Interviewer: The target is a PEBP family protein, with this sequence: MSLDRPEHPDPYSLLPQVPSLQVTSESFSDGDALPDAQVFDDWGMTGGNTSPQLSWSGAPEGTTSYIVTCFDPDAPTPSGWWHWLLVGLPADTTSLPAGAGSGTDLPEGAFQVRNDFGNKRYDGAAPPAGDGPHRYMFAVQAIGGEPLGLDDSASAAATMGTAVGQILARGVITATFEVPAS

The starting minibinder is: LSEEFFEANEPEVEYFRAWYRYLERRNGAGPFTENALRMMKISAKQALGVDDEEEFQQLLERLKQ

Backbone model:
């Protein structure tokens, strides 16, 4: 057992403060265990590998697009693990159906950036056995100002680094998942 | 992997050394978990072109030093 697993801070507490969006999901409630549908379907996991349904409201005037992401800050890397990055959702978007992260049927202008598995899609939870619960933070971020100049060749870090100065509001809904030891 | 490879990619190799040290602290004396190594392997392929298991094991041996 690790003697000293650092507790990662809430990553959004480290960014400039912005107004909140209201975010809900038909798939889970904030703080719930992550449903099996949202668990990875490889690396020994037998989940559904399906992005959750998300709904949101309260975007500020001036919103020109949204970014939706899933980030695990508890992953065994110095930089967490990006599970999903969906960029360029139109300003009139207020929800995504379950499975929107499959890589097909996106609204015109929207695209997915490679997640840390290397795929331009949602890939589900696969924490190490015995590592305790990991947070899977689903964020909806309202973007304003000029187009970001991104396309699907950007890295996850570059995508969020480019967007950070143009985020007008953020909402986060979090689920947890744990694989027991042995 | 050659000394020329490690010299040419020094910043990336030092990032992976820091990751290796982080895993040592996180896991204590025990072996790294399979999923932690999978995550490192994926990143090493993308950042360094380390393509197969033999090369990945060579990288790991270098990172211990």
């Amino acid at each position: 057992m690790s003697l000293d697993r650092p507790e990662h801070p809430d990553p959004y507490s480290l960014l400039p403060q912005v107004p909140s969006l209201q975010v809900t999901s038909e798939s889970f409630s904030d703080g719930d265990a992550l449903p099996d549908a949202q668990v990875f379907d490889d690396w020994g996991m037998t989940g559904g590998n399906t992005s959750p349904q998300l709904s949101w409201s309260g975007a500020p005037e001036g919103t020109t697009s949204y970014i939706v992401t899933c980030f695990d800050p508890d992953a065994p890397t110095p930089s967490g693990w990006w599970h999903w990055l969906l960029v360029g959702l139109p300003a009139d978007t207020t929800s995504l159906p379950a499975g929107a992260g499959s890589g097909t049927d996106l609204p015109e202008g929207a695209f997915q950036v490679r997640n840390d598995f290397g795929n331009k899609r949602y890939d589900g939870a696969a924490p190490p056995a015995g590592d305790g619960p990991h947070r899977y933070m689903f964020a909806v971020q309202a973007i304003g100002g000029e187009p970001l100049g991104l396309d699907d060749s950007a890295s996850a870090a570059a995508t969020m680094g480019t967007a950070v100065g143009q985020i007008l509001a953020r909402g986060v809904i979090t689920a947890t998942f744990e694989v027991p030891a042995s | 992997l050659s000394e020329e490879f490690f010299e040419a990619n020094e910043p990336e190799v030092e990032y992976f050394r820091a990751w290796y040290r982080y895993l040592e602290r996180r896991n204590g004396a025990g072996p790294f978990t399979e999923n932690a190594l999978r995550m490192m392997k994926i990143s090493a392929k993308q950042a360094l072109g380390v393509d197969d298991e033999e090369e990945f094991q060579q990288l790991l041996e270098r990172l211990k030093q």

Designer: All structures and binding effects here come from computer predictions, not measurements.

Interviewer: What does S43A, in the binder's second helix, do?

Designer: Predicted binding is essentially unchanged. Binder Ser43 only grazes the target's Trp81, and alanine makes no lasting contact, so the hydroxyl seems to contribute little. The starting design remains the current lead.

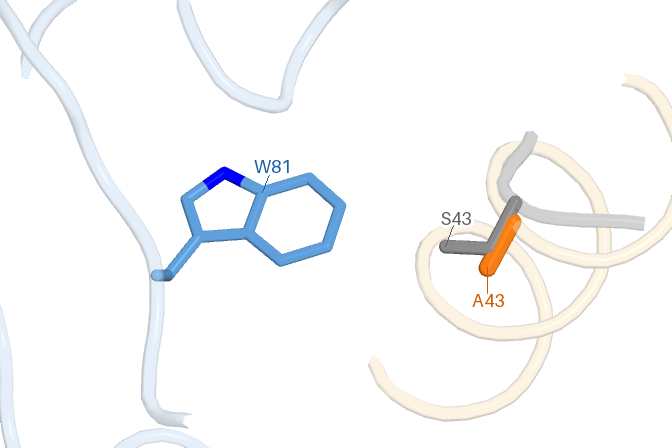
S43A beside target Trp81, with the old side chain in gray, the new one in orange and the target in blue. Throughout, dashed lines are the polar contacts of just the one model drawn; some don't hold up in repeat predictions, and the text doesn't count them.

Interviewer: And R26D, in the first helix?

Designer: That brings a large predicted loss. Binder Arg26 forms a salt bridge with target Asp131, hydrogen bonds to the backbone of Asp74 and Ala75, and rests against Pro76 and, despite their like charge, Arg5. The variant cannot be placed reliably on the target. Aspartate is probably too short for those bonds, and its charge would repel Asp131.

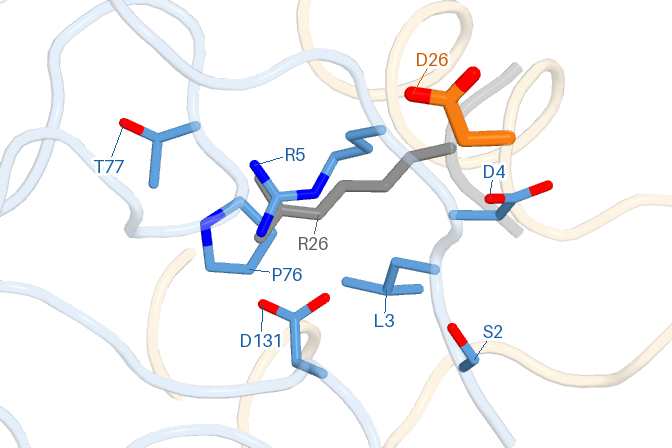
R26D with target residues including Arg5, Pro76 and Asp131.

Interviewer: How does G28L fare, in the loop after that helix?

Designer: The modelled interaction gets weaker. Glycine hardly reaches target Ser2, whereas leucine lies against Pro76, Pro128 and Asp131, and the second helix gains contacts too. But binder Arg26 loses its hydrogen bonds to target Asp74 and Ala75, and binder Tyr22 leaves target Thr77. The added packing apparently costs more than it supplies.

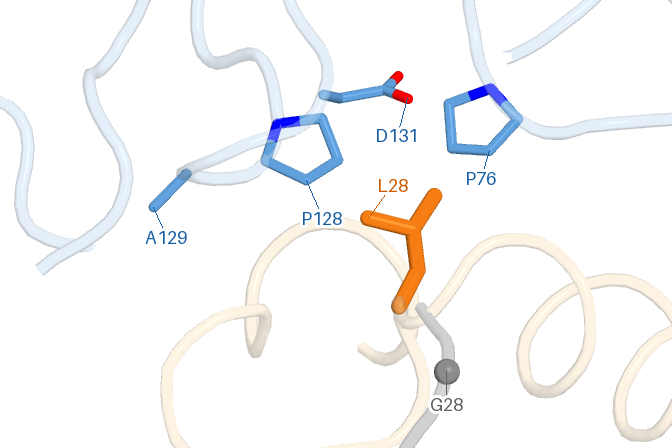
G28L near target Pro76, Pro128 and Asp131, with the old binder laid onto the new pose.

Interviewer: What about L23Q, in the first helix?

Designer: This variant is expected to be a much weaker binder. Binder Leu23 sits against the nonpolar ring of target Pro76, and with glutamine no dependable bound arrangement emerges. A polar amide is presumably a poor cover for that ring.

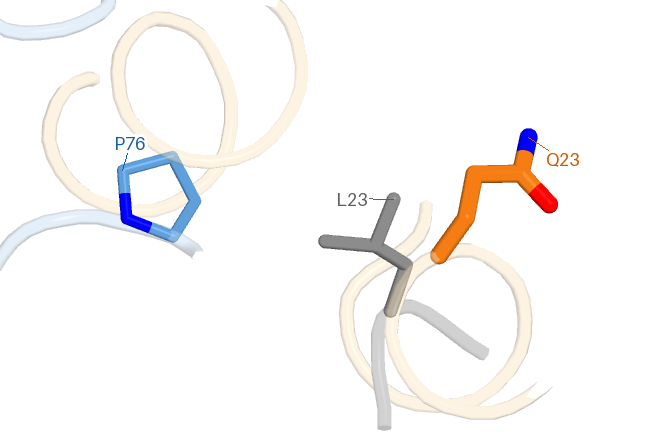
L23Q beside target Pro76, with the variant laid onto the earlier design's pose.

Interviewer: Earlier in that helix, what happens with Y15H?

Designer: Predicted binding is sharply reduced. Binder Tyr15 leans on target Pro78 and hydrogen bonds to Ser79, while the histidine variant's placement is uncertain. Histidine keeps a ring, but a smaller, more polar one that may not span the same surface.

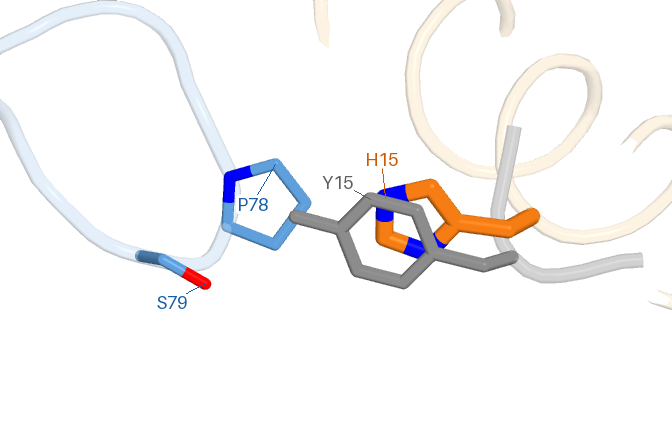
Y15H with target Pro78 and Ser79.

Interviewer: Back in the second helix, what does S43L do?

Designer: It is predicted to weaken binding greatly. Serine only brushes target Trp81, yet leucine leaves no convincing complex. Since alanine is tolerated, I infer that this position has room only for a small side chain.

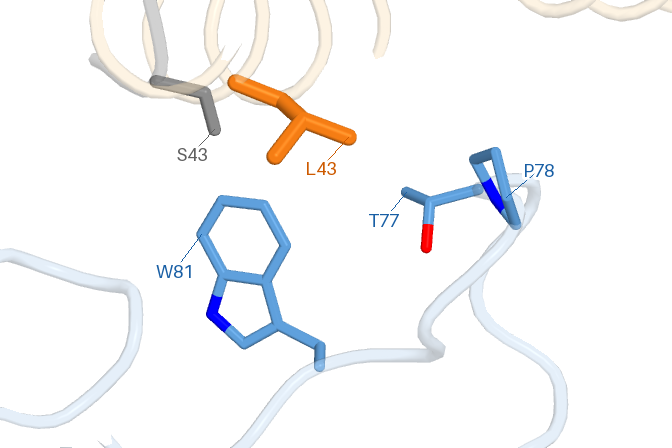
S43L with target Thr77, Pro78 and Trp81.

Interviewer: And N27F, at the end of the first helix?

Designer: The modelled interaction gets far weaker. Binder Asn27 makes just a glancing contact with target Ser2, so there is little to lose directly, but the phenylalanine variant has no well-defined position on the target. The contacts don't explain this result.

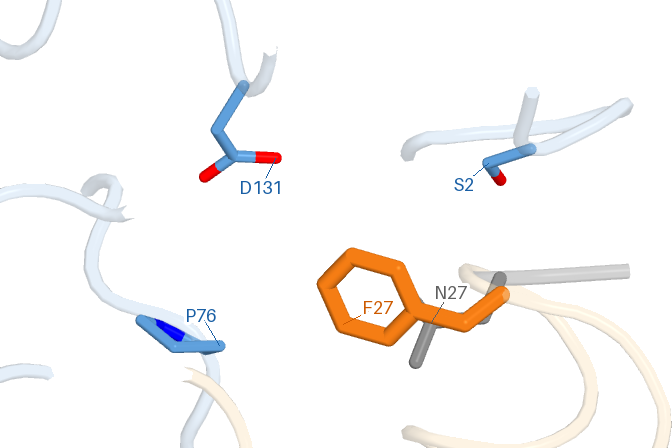
N27F near target Ser2, Pro76 and Asp131, with the variant superimposed on the earlier pose.

Interviewer: How does R26E compare with the current lead?

Designer: It is expected to be a far weaker binder, and its docking is uncertain. Glutamate reaches farther than aspartate, but it likewise cannot donate arginine's hydrogen bonds or pair with target Asp131. Both results suggest that this site disfavors negative charge.

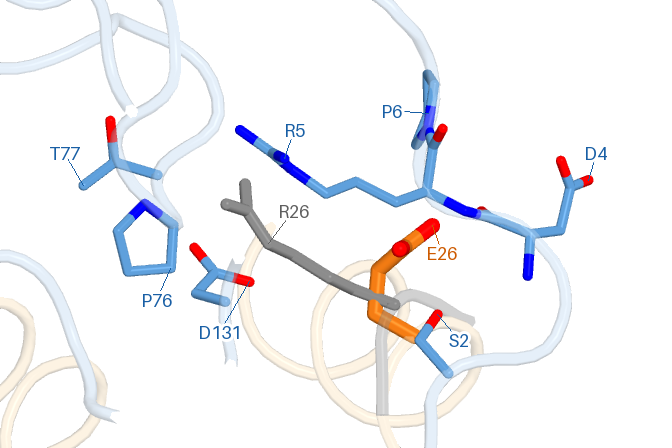
R26E near target Arg5, Pro76 and Asp131, with the variant placed on the earlier pose.

Interviewer: What comes of R38W, in the second helix?

Designer: A large predicted loss. Binder Arg38 lies against target Trp43, and the variant finds no reliable fit. A flexible arginine can settle along an aromatic face, where a rigid, bulky tryptophan may not be accommodated.

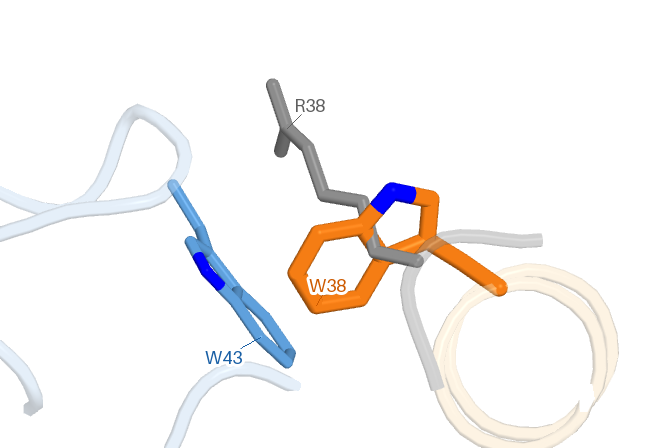
R38W beside target Trp43, with the variant overlaid on the earlier pose.

Interviewer: What does T33P do in the binder's loop?

Designer: Predicted binding is improved. Proline touches target Pro128 as threonine does, and nearby binder Asn35 gains a hydrogen bond to the backbone of target Trp43. Proline restricts the backbone, so it may steady the entry into the second helix. This variant becomes the current lead.

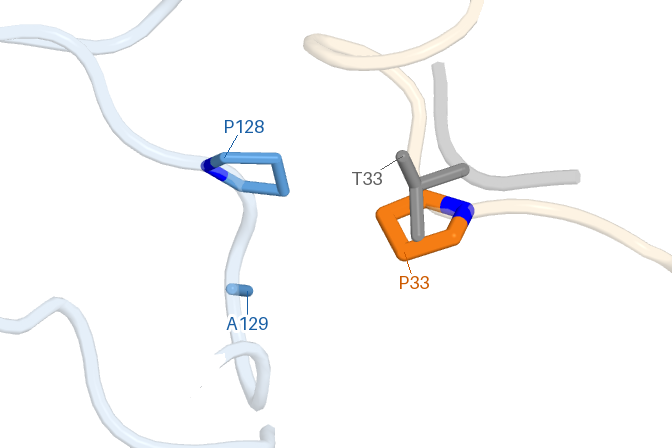
T33P with target Pro128 and Ala129.

Interviewer: On that background, what about I42A in the second helix?

Designer: The modelled interaction gets stronger. Isoleucine contacts target Trp43, Trp81 and Phe117, while alanine keeps only Trp81. However, binder Gln46 gains a hydrogen bond to the backbone of target Asp116. Less bulk may let the helix sit more comfortably against this aromatic patch. The current lead now carries T33P and I42A.

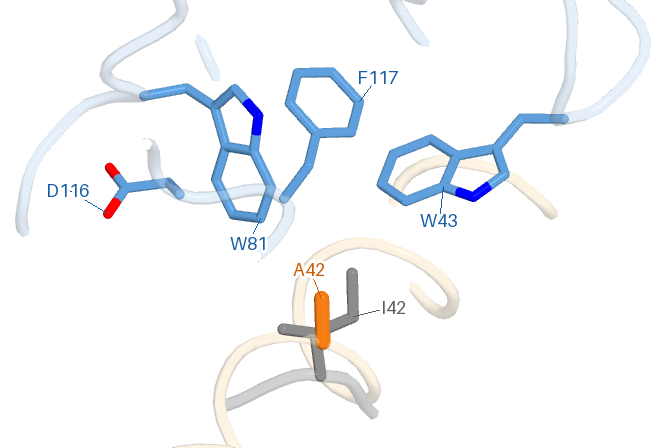
I42A with target Trp43, Trp81, Asp116 and Phe117.

Interviewer: Returning to the loop, how does P33F fare?

Designer: Predicted binding is greatly reduced. Phenylalanine gives up proline's contact with target Pro128 and finds no stable replacement. The binder's neighboring Phe32 instead meets target Pro76, Pro128 and Asp131, while binder Arg26 and Asn35 lose hydrogen bonds to the target backbone. The loop seems to rearrange at their expense, so proline stays.

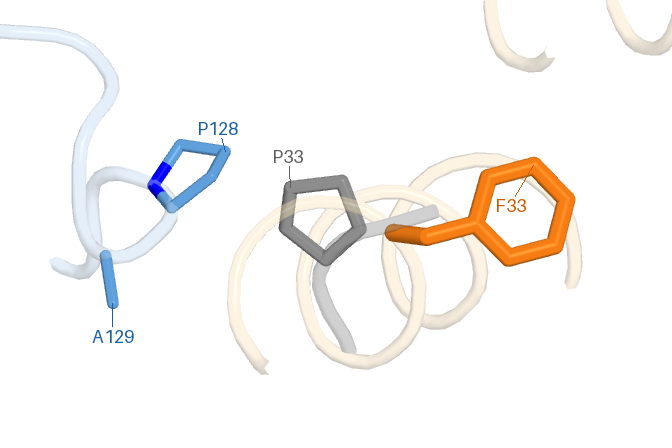
P33F with target Pro128 and Ala129.

Interviewer: And N35W, early in the second helix?

Designer: That is predicted to weaken binding severely. Binder Asn35 hydrogen bonds to the backbone of target Trp43 and Ala126 while nestling against Trp43 and Pro128. With tryptophan, no trustworthy arrangement appears. Its large ring probably cannot fit there or reproduce the compact amide's bonds.

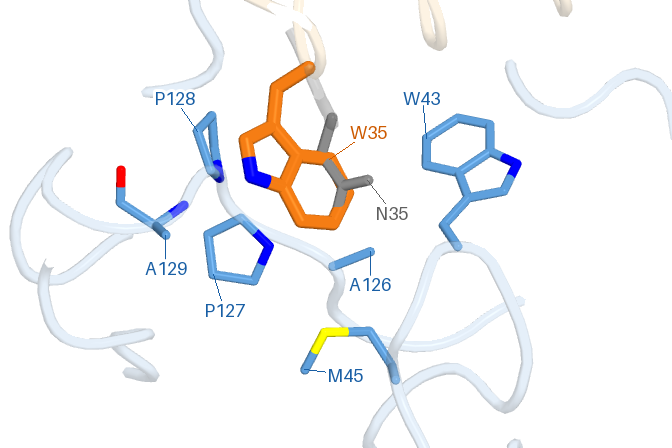
N35W with target residues including Trp43, Ala126 and Pro128.

Interviewer: One position along, what is the effect of A36V?

Designer: The variant is expected to be a weaker binder. Alanine touches target Pro76, whereas valine touches Pro128. Binder Gln46 picks up target Gly118, but binder Leu23, Arg26 and Asn35 lose contacts with target Pro76, Asp74 and Pro128, respectively. The branched side chain may wedge its neighbors out of place.

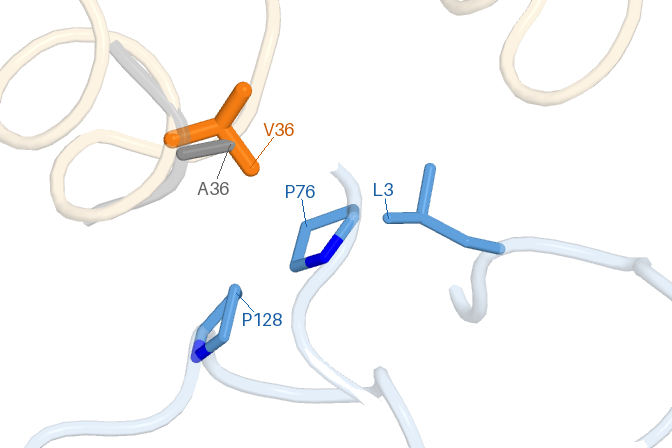
A36V with target Leu3, Pro76 and Pro128.

Interviewer: What happens with Y22T, in the first helix?

Designer: There is a predicted loss. Binder Tyr22 covers target Pro76 and Thr77, but threonine reaches only Pro76. Other contacts shift both ways: binder Tyr15 gains a hydrogen bond to target Ser79, for example, while binder Ala36 leaves target Pro76 and binder Met39 leaves target Ala75. Tyrosine's broad ring may help seat both helices, and it is retained.

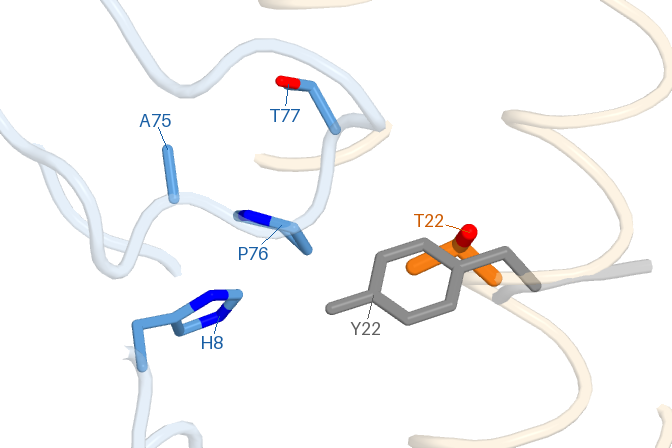
Y22T with target His8, Ala75, Pro76 and Thr77.

Interviewer: And N27Y, at the end of that helix?

Designer: It is predicted to strengthen binding, and is carried forward. In the current lead, binder Asn27 has no persistent target contact. Tyrosine rests against target Pro76 and Asp131 and hydrogen bonds to Asp131. Given phenylalanine's large loss, the hydroxyl may be what makes a ring acceptable beside that carboxylate. The comparison is imperfect, though, because the N27F variant lacks T33P and I42A.

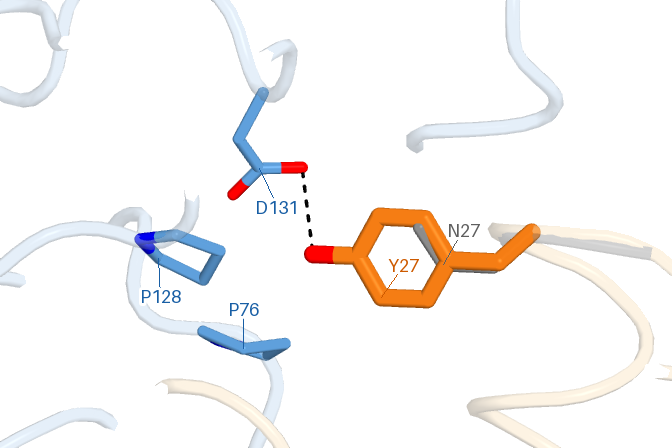
N27Y with target Pro76, Pro128 and Asp131.

Interviewer: Which design comes out best overall?

Designer: The one combining T33P, I42A and N27Y, which is expected to be a much stronger binder than the start and has a confidently modelled interface. Its sequence is: LSEEFFEANEPEVEYFRAWYRYLERRYGAGPFPENALRMMKASAKQALGVDDEEEFQQLLERLKQ

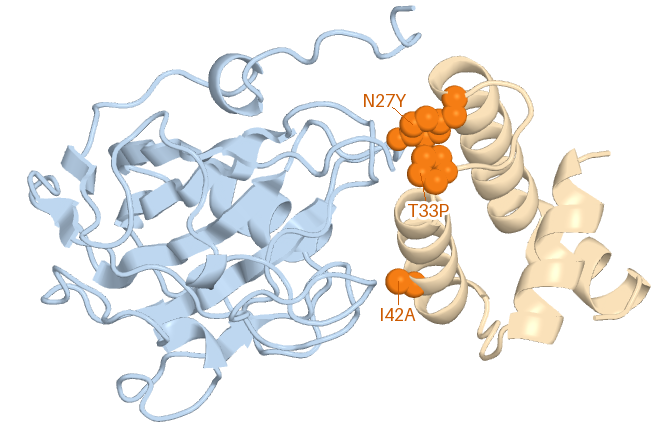
The whole final complex, with the target in pale blue, the binder in pale orange and the side chains from N27Y, T33P and I42A as orange spheres.

Interviewer: So what does this target want from a binder?

Designer: The predictions favor aromatic and nonpolar cover for the target loop from Pro76 to Pro78, supplied by binder Tyr15, Trp19, Tyr22, Leu23 and Met39. The case for Trp19 and Met39 rests on contacts alone, since neither is varied.

Around that core, they favor well-placed polar groups. Binder Arg26 and Tyr27 both engage target Asp131, and binder Asn35 bonds to the target backbone at Trp43 and Ala126. They also favor arginine at binder position 38 against target Trp43, proline at 33 against target Pro128, and small side chains at binder positions 36, 42 and 43.

On the binder, they argue against an acid at 26, the smaller or more polar replacements tried at 15, 22 and 23, and phenylalanine at 27. Extra bulk at 28, 33, 35, 36, 38 or 43 is also disfavored. Added packing appears worthwhile only when the surrounding hydrogen bonds survive it.